Q: The target is a tetratricopeptide repeat-containing protein from Candidatus Kryptonia.

Target sequence: MKNKVLFLTLLMLLFGCSRNSKLDPLKKAEDEHQKGNIKRAIEIYTEFVRANPQNPRAPEVLFKLAQIYLNELKMPTKSTEFFNKIVEDYPKSKEAMKALFMIGFIYANELNDYEKAKIYYQKFLDLYPNSELAVSAKFELENLGRKPEELVK

Starting nanobody: QVQLVESGGGLVQAGGSLRLSCAASGRTFNIFEMGWFRQAPGKERESVAAIRLIKGVTHYADSVKGRFTISRDNSKNTVYLQMNSLKPEDTAVYYCAARDPLRPSPGTLYAYWGQGTQVTVSS

Predicted complex (target, then binder):
């Protein structure tokens, strides 16, 4: 009896995973990304958000797109565009706080645009003064433009 | 969720060379930058070198420019510090560190730290 229940439970997990990957475009995009098919992953993610802007996972997908453009494609300006879309179109999402921080971070550390970095970090502190990233935002804002060797701790 | 393991430390005579390695494991996708720090007895920890893992851009402390080189492997999960023309003042514990901008790290940019490896340069 216990072996029969364990077998059925395992079988349901196997079928669930297989079916979900075939019917779930986000799972397909994740698989393509992990295989190194970066452009295909972007295509699937981009189409998902275009067709499903009200889906509760849309800000999560936008966040993934922003990370891919930053880390995989080395396109920091394009990355900020996706993070800005989260902040503007999904301001109450759990991703919005981290997206706003990342905009300031990218301007400071990838684009060396300290004027914009200051604006976005200050906006972050105004909106999220008690968040887990508030200490990091204060540190970044206080040290804009300083050389990495001056920031030892 | 990121673990860093240093290796390659040891005892070397002044003028000699050592190569340190740092292997990163775990959830490394969000790691933006890795670097080396050092701390000599009775002194504050100081930055030595850093590398942006995707762009490959490097930074060096003035005290090591021209003598030390930071590099990475193709997987971007291991960074190296080639230390040439070593001096007694390079004697320290060398720490690998990793920067994830979304991981809170009060007072520092680096959220993850290794255990350190001793480098001793005899005169």
């Amino acid at each position: 009896m216990k072996n029969k229940v364990l077998f059925l439970t395992l079988l349901m997990l196997l079928f669930g995973c297989s079916r979900n990957s075939k019917l779930d475009p986000l799972k397909k995009a994740e698989d393509e990304h992990q295989k190194g098919n970066i452009k295909r992953a972007i295509e699937i993610y981009t189409e998902f958000v275009r067709a499903n802007p009200q889906n509760p996972r849309a800000p999560e997908v936008l966040f993934k797109l922003a990370q891919i453009y930053l880390n995989e494609l080395k396109m920091p300006t394009k990355s900020t565009e996706f993070f800005n879309k989260i902040v503007e179109d999904y301001p109450k999402s759990k991703e919005a706080m981290k997206a706003l921080f990342m905009i300031g971070f990218i301007y400071a550390n990838e684009l060396n645009d300290y004027e914009k970095a200051k604006i976005y970090y200050q906006k972050f502190l105004d909106l999220y003064p008690n968040s887990e990233l508030a200490v990091s935002a204060k540190f970044e804002l206080e040290n804009l433009g300083r050389k990495p060797e001056e920031l030892v701790k | 969720q990121v673990q860093l393991v240093e290796s390659g430390g040891g005892l070397v005579q002044a003028g000699g060379s050592l190569r340190l390695s740092c292997a990163a494991s775990g959830r490394t996708f969000n790691i933006f930058e890795m670097g080396w720090f050092r701390q000599a007895p009775g002194k504050e920890r100081e930055s030595v070198a850093a590398i942006r893992l995707i762009k490959g851009v490097t930074h060096y402390a003035d005290s090591v420019k021209g003598r030390f080189t930071i590099s990475r492997d193709n997987s971007k999960n291991t960074v190296y510090l080639q230390m040439n023309s070593l001096k007694p003042e390079d004697t320290a514990v060398y720490y690998c560190a990793a920067r994830d901008p979304l991981r809170p790290s009060p007072g520092t940019l680096y959220a993850y730290w290794g255990q350190g490896t001793q480098v001793t340069v005899s005169s």

A: All structures here are predictions, and each verdict on binding is computed from them, not measured.

Q: What does R103T do in the binder's CDR3?

A: It is predicted to be harmless. Neither arginine nor threonine keeps a steady contact with the target, and the starting design remains the incumbent.

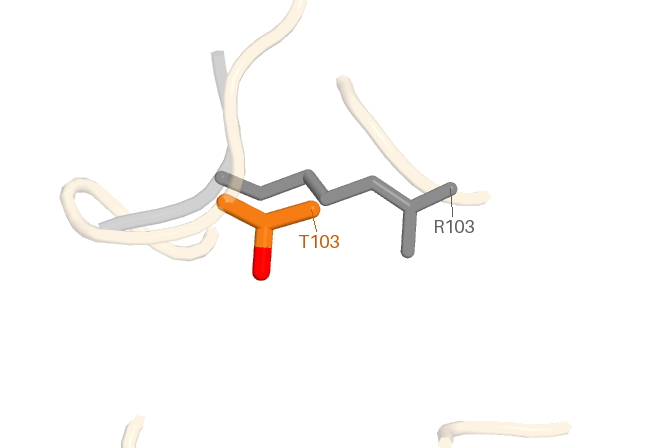
R103T, with the old side chain gray and the new orange; target residues, blue in close-ups, are too distant to appear here. Only one of the repeated predictions is pictured each time, with dashes for its possible hydrogen bonds; the text follows the consensus of the predictions, so the two can differ.

Q: What about F29H/H59V/P106L, one substitution in each CDR?

A: This candidate is a poorer predicted binder and is dropped. Phe29 rests against the target's His33, Gln67 and Glu72, whereas His29 offers only a backbone hydrogen bond to target Asn71. Val59 still meets target Pro148, but Leu106 loses target Val135 and nearby Pro104 loses target Leu133. Reduced packing may be the cause, though no single substitution can be blamed.

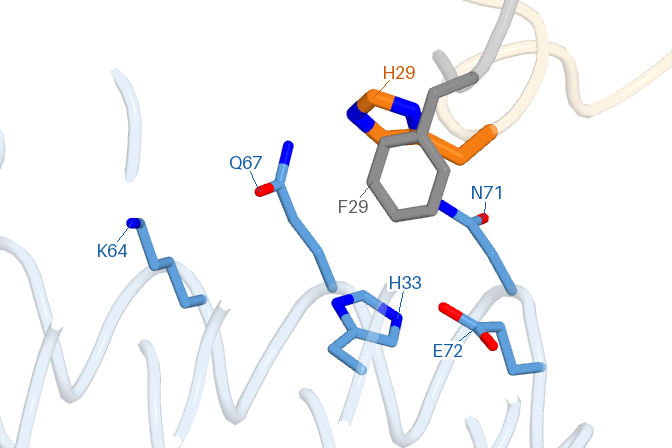
F29H beside target His33, Gln67, Asn71 and Glu72.

Q: And N30H/I54Y, in CDR1 and CDR2?

A: The pair underperforms in silico and is set aside. His30 preserves the hydrogen bond to target Gln67, while Tyr54 stays against target Asn71 and Lys74, adding a backbone hydrogen bond to the latter. These contacts do not explain the decline.

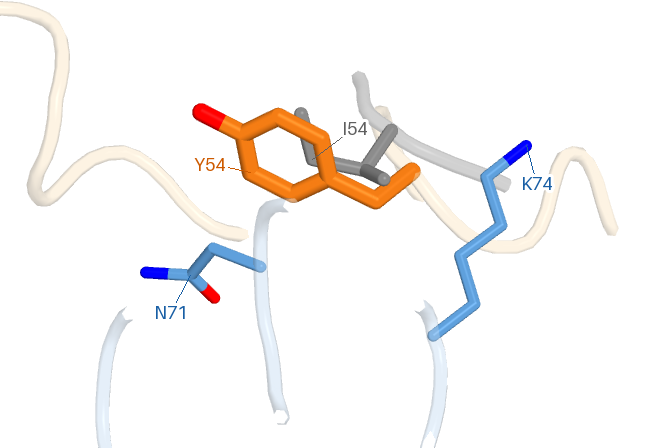
I54Y beside target Asn71 and Lys74.

Q: How does F29W/P101Q fare?

A: The predicted effect is strongly negative. Both Phe29 and CDR3's Pro101, which lies against target Met102 and Phe105, are replaced. The candidate cannot be placed reliably on the target, so its contacts are unknown.

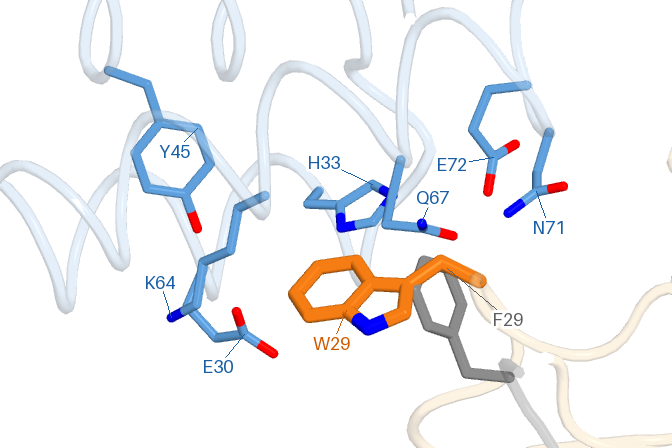
F29W with target residues including His33, Gln67 and Glu72.

Q: What about P101T alone?

A: It is predicted to be very harmful, leaving no trustworthy pose. Proline's ring probably both shapes the loop and suits the nonpolar surface of target Met102 and Phe105.

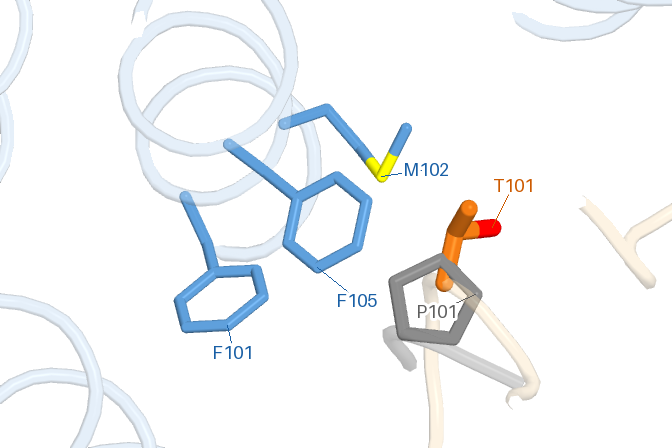
P101T near target Phe101, Met102 and Phe105.

Q: What happens with R99Y, also in CDR3?

A: It is expected to reduce affinity sharply. Arg99 leans on target Phe105 and forms a salt bridge with target Glu140. Tyrosine cannot supply that charge, a plausible cause, although its pose is too uncertain to interpret.

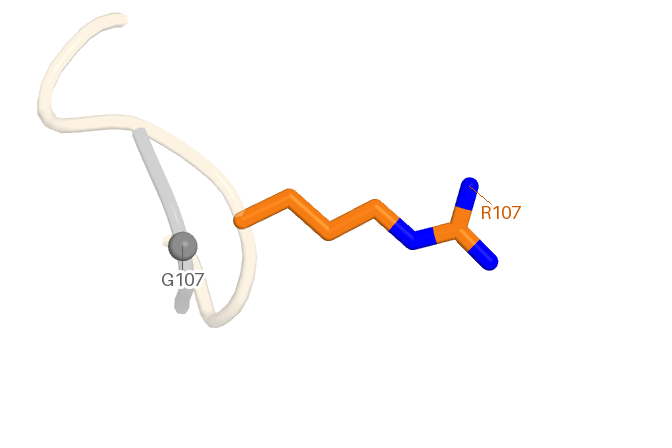
R99Y near target Phe105, Asn109 and Glu140.

Q: And G107R, further along that loop?

A: The predicted effect is neutral, so the incumbent stays. Gly107 only grazes target Lys153, and arginine finds no lasting partner.

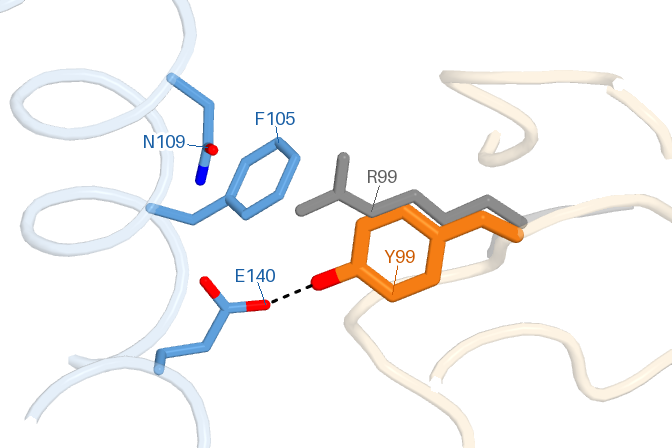
G107R, with the old binder overlaid on the new pose and no target residue near enough to draw.

Q: What does I54V do?

A: It is harmless in silico, but is not adopted. Valine meets target Asn71 and Lys74 as isoleucine does, suggesting that the extra carbon matters little.

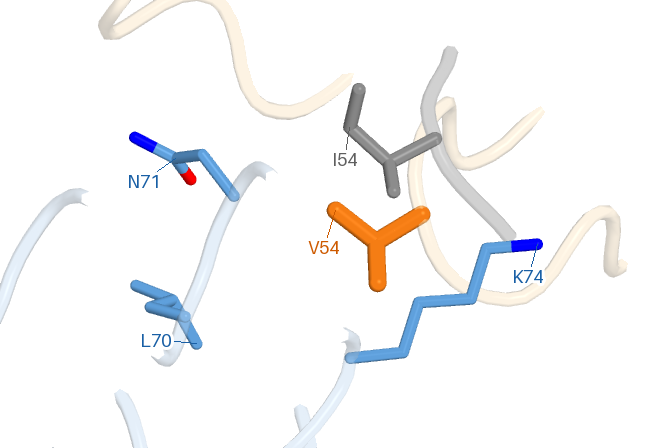
I54V beside target Leu70, Asn71 and Lys74.

Q: How about P101F?

A: This is a far poorer predicted binder, with no dependable placement. Hydrophobicity alone apparently cannot replace proline's fit against target Met102 and Phe105.

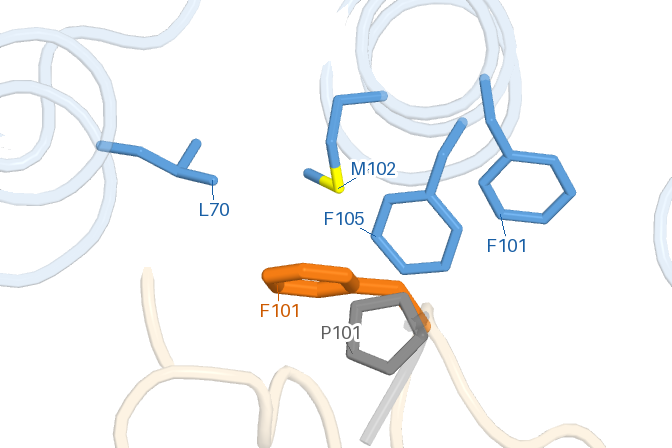
P101F near target Leu70, Phe101, Met102 and Phe105.

Q: And H59W/P101R?

A: The combination is predicted to be harmful and is dropped. Trp59 trades target Pro148 for Glu149. Arg101 retains target Met102 and Phe105, reaches Leu70 and hydrogen-bonds to Asn71. Other contacts shift both ways: Leu102 gains target Phe101, for example, while Arg99 loses target Phe105. The rearrangement may cost more than it brings, but the two substitutions cannot be separated.

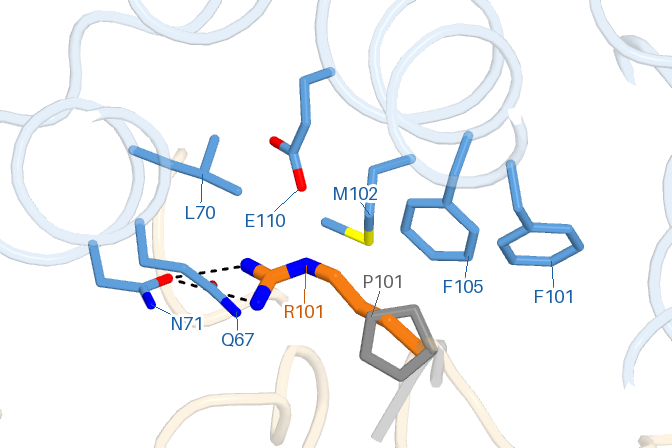
P101R among target Leu70, Asn71, Met102 and Phe105.

Q: What does N30Q change?

A: Predicted binding is about the same, and Asn30 stays. Its hydrogen bond to target Gln67 gives way to glancing contacts with Gln67 and Asn71, while binder Glu33 settles against target Pro148. That hydrogen bond seems dispensable.

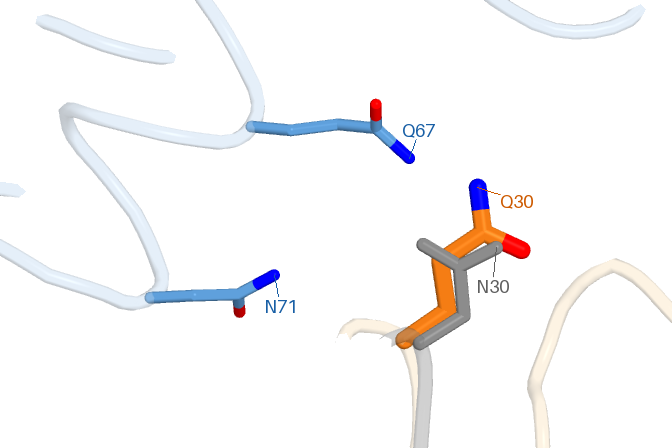
N30Q beside target Gln67 and Asn71.

Q: How does F32Y fare, in CDR1?

A: It is expected to enhance affinity and becomes the incumbent. Phe32 touches target Phe105 and Glu110; Tyr32 instead nestles among target Leu70, Asn71, Met102 and Phe105, hydrogen-bonding to Asn71. Binder Ile54 also takes over from Lys55 against target Glu110. A ring with a polar tip probably suits this nonpolar patch edged by an amide.

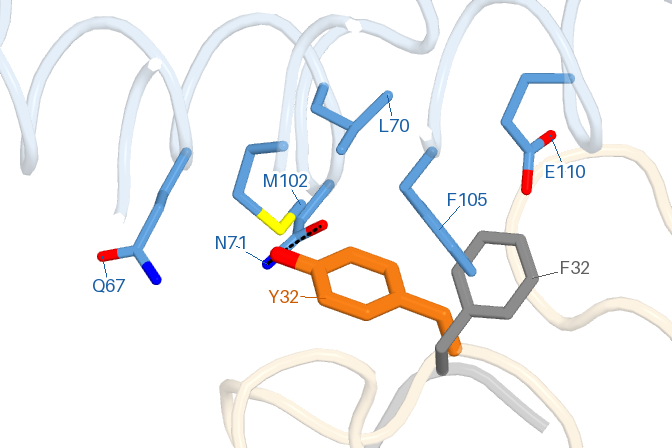
F32Y among target Leu70, Asn71, Met102, Phe105 and Glu110.

Q: What about L109P, in CDR3?

A: This candidate outperforms the incumbent in silico and replaces it. Both side chains sit against target Phe139 and Leu151, so the contacts offer no explanation. Proline may steady the loop in its bound shape.

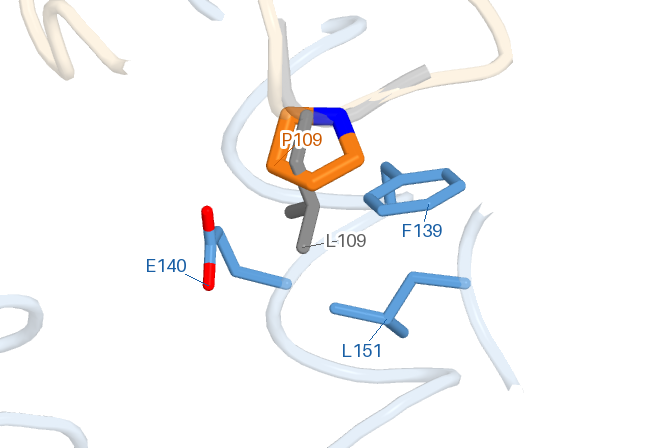
L109P near target Phe139, Glu140 and Leu151.

Q: And E33R/T108Q, in CDR1 and CDR3?

A: The predicted effect is positive, and both are carried forward. Where Glu33 only brushes target Pro148, Arg33 lies against it and forms a salt bridge with target Glu149. Binder Phe37 and Ala50 also reach that glutamate, and Arg99 replaces His59 against target Pro148. Position 108 stays peripheral, skimming target Phe139 and now Lys153 instead of Val152. The charge reversal looks the likelier contributor, but is not isolated here.

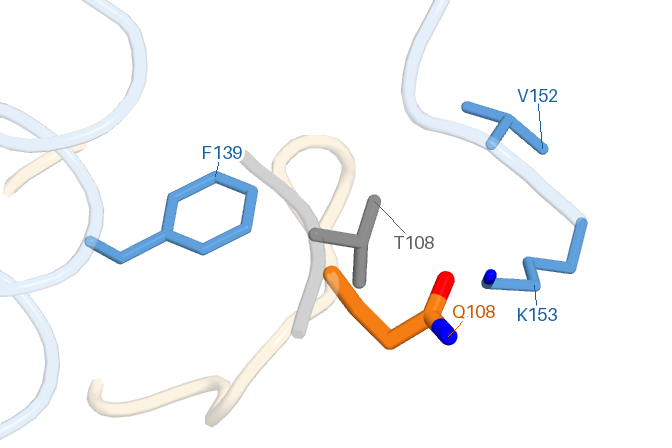
T108Q near target Phe139, Val152 and Lys153.

Q: What does R33D do from there?

A: It underperforms in silico, so Arg33 stays. Aspartate loses the salt bridge and merely skims target Phe105, while binder Phe37 and Ala50 let go of target Glu149. This supports a preference for a long, positive side chain facing that glutamate.

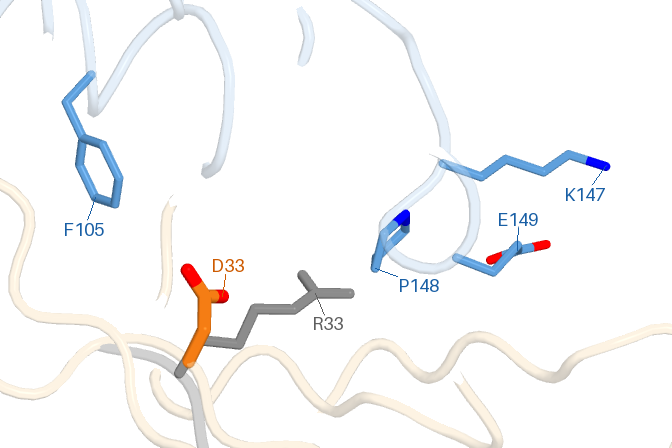
R33D near target Phe105, Lys147, Pro148 and Glu149.

Q: How about F29Y/S105T/Y110F, across CDR1 and CDR3?

A: Together they are predicted to be helpful, giving a new incumbent. Tyr29 keeps the preceding incumbent's contacts with target His33, Gln67 and Asn71, loses Ile68, and adds hydrogen bonds to His33 and Glu72. Thr105, like serine, hardly reaches target Ser136. Phe110 remains against target Pro148, Glu149 and Val152 but gives up tyrosine's hydrogen bond to Glu149. The new bonds from Tyr29 could explain the gain, though the result belongs to the trio.

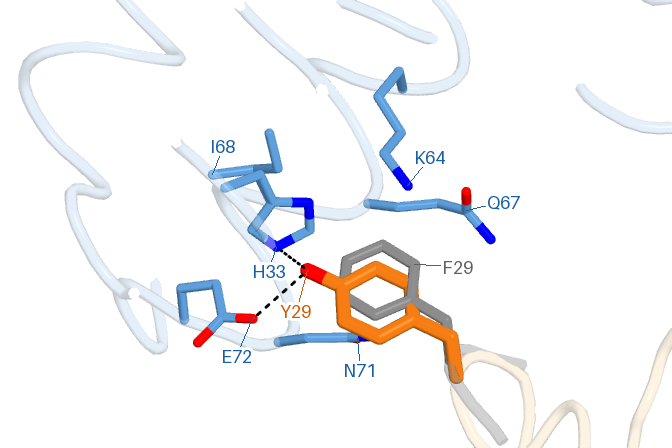
F29Y beside target His33, Gln67, Ile68, Asn71 and Glu72.

Q: Which design is best overall?

A: The one carrying F29Y/F32Y/E33R/S105T/T108Q/L109P/Y110F. It is a far better predicted binder than the start, with a confidently modelled interface.

Final sequence: QVQLVESGGGLVQAGGSLRLSCAASGRTYNIYRMGWFRQAPGKERESVAAIRLIKGVTHYADSVKGRFTISRDNSKNTVYLQMNSLKPEDTAVYYCAARDPLRPTPGQPFAYWGQGTQVTVSS

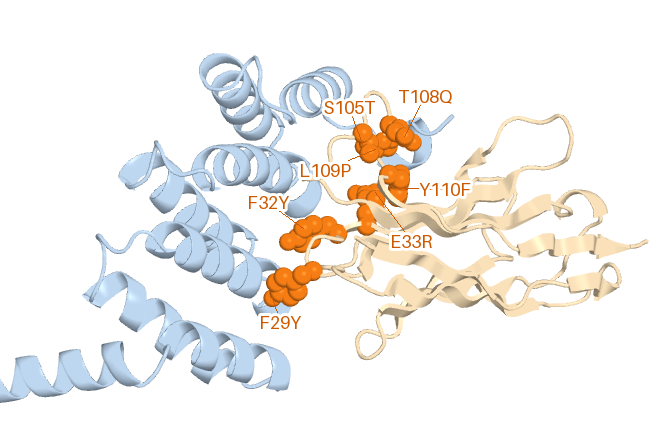
The final complex, with the target pale blue, the binder pale orange and side chains that differ from the start as orange spheres.

Q: What does this target want from a binder?

A: In CDR1, the predictions favor aromatic rings that also form hydrogen bonds: Tyr32 at target Asn71 and, less certainly, Tyr29 at target His33 and Glu72. They also favor arginines opposite acidic residues, with Arg33 facing target Glu149 and Arg99 facing target Glu140.

CDR3 supplies much of the nonpolar contact. Pro101 covers target Met102 and Phe105, Leu102 meets target Phe63 and Met102, and Pro109 and Phe110 lie against the target's Phe139, Pro148, Leu151 and Val152 between them. Binder positions 30, 54, 103 and 107 each tolerate the single substitution tried.

The predictions argue against replacing Pro101, exchanging Arg99 for tyrosine, or putting an acid at binder position 33. Extra contacts alone do not ensure better predicted binding.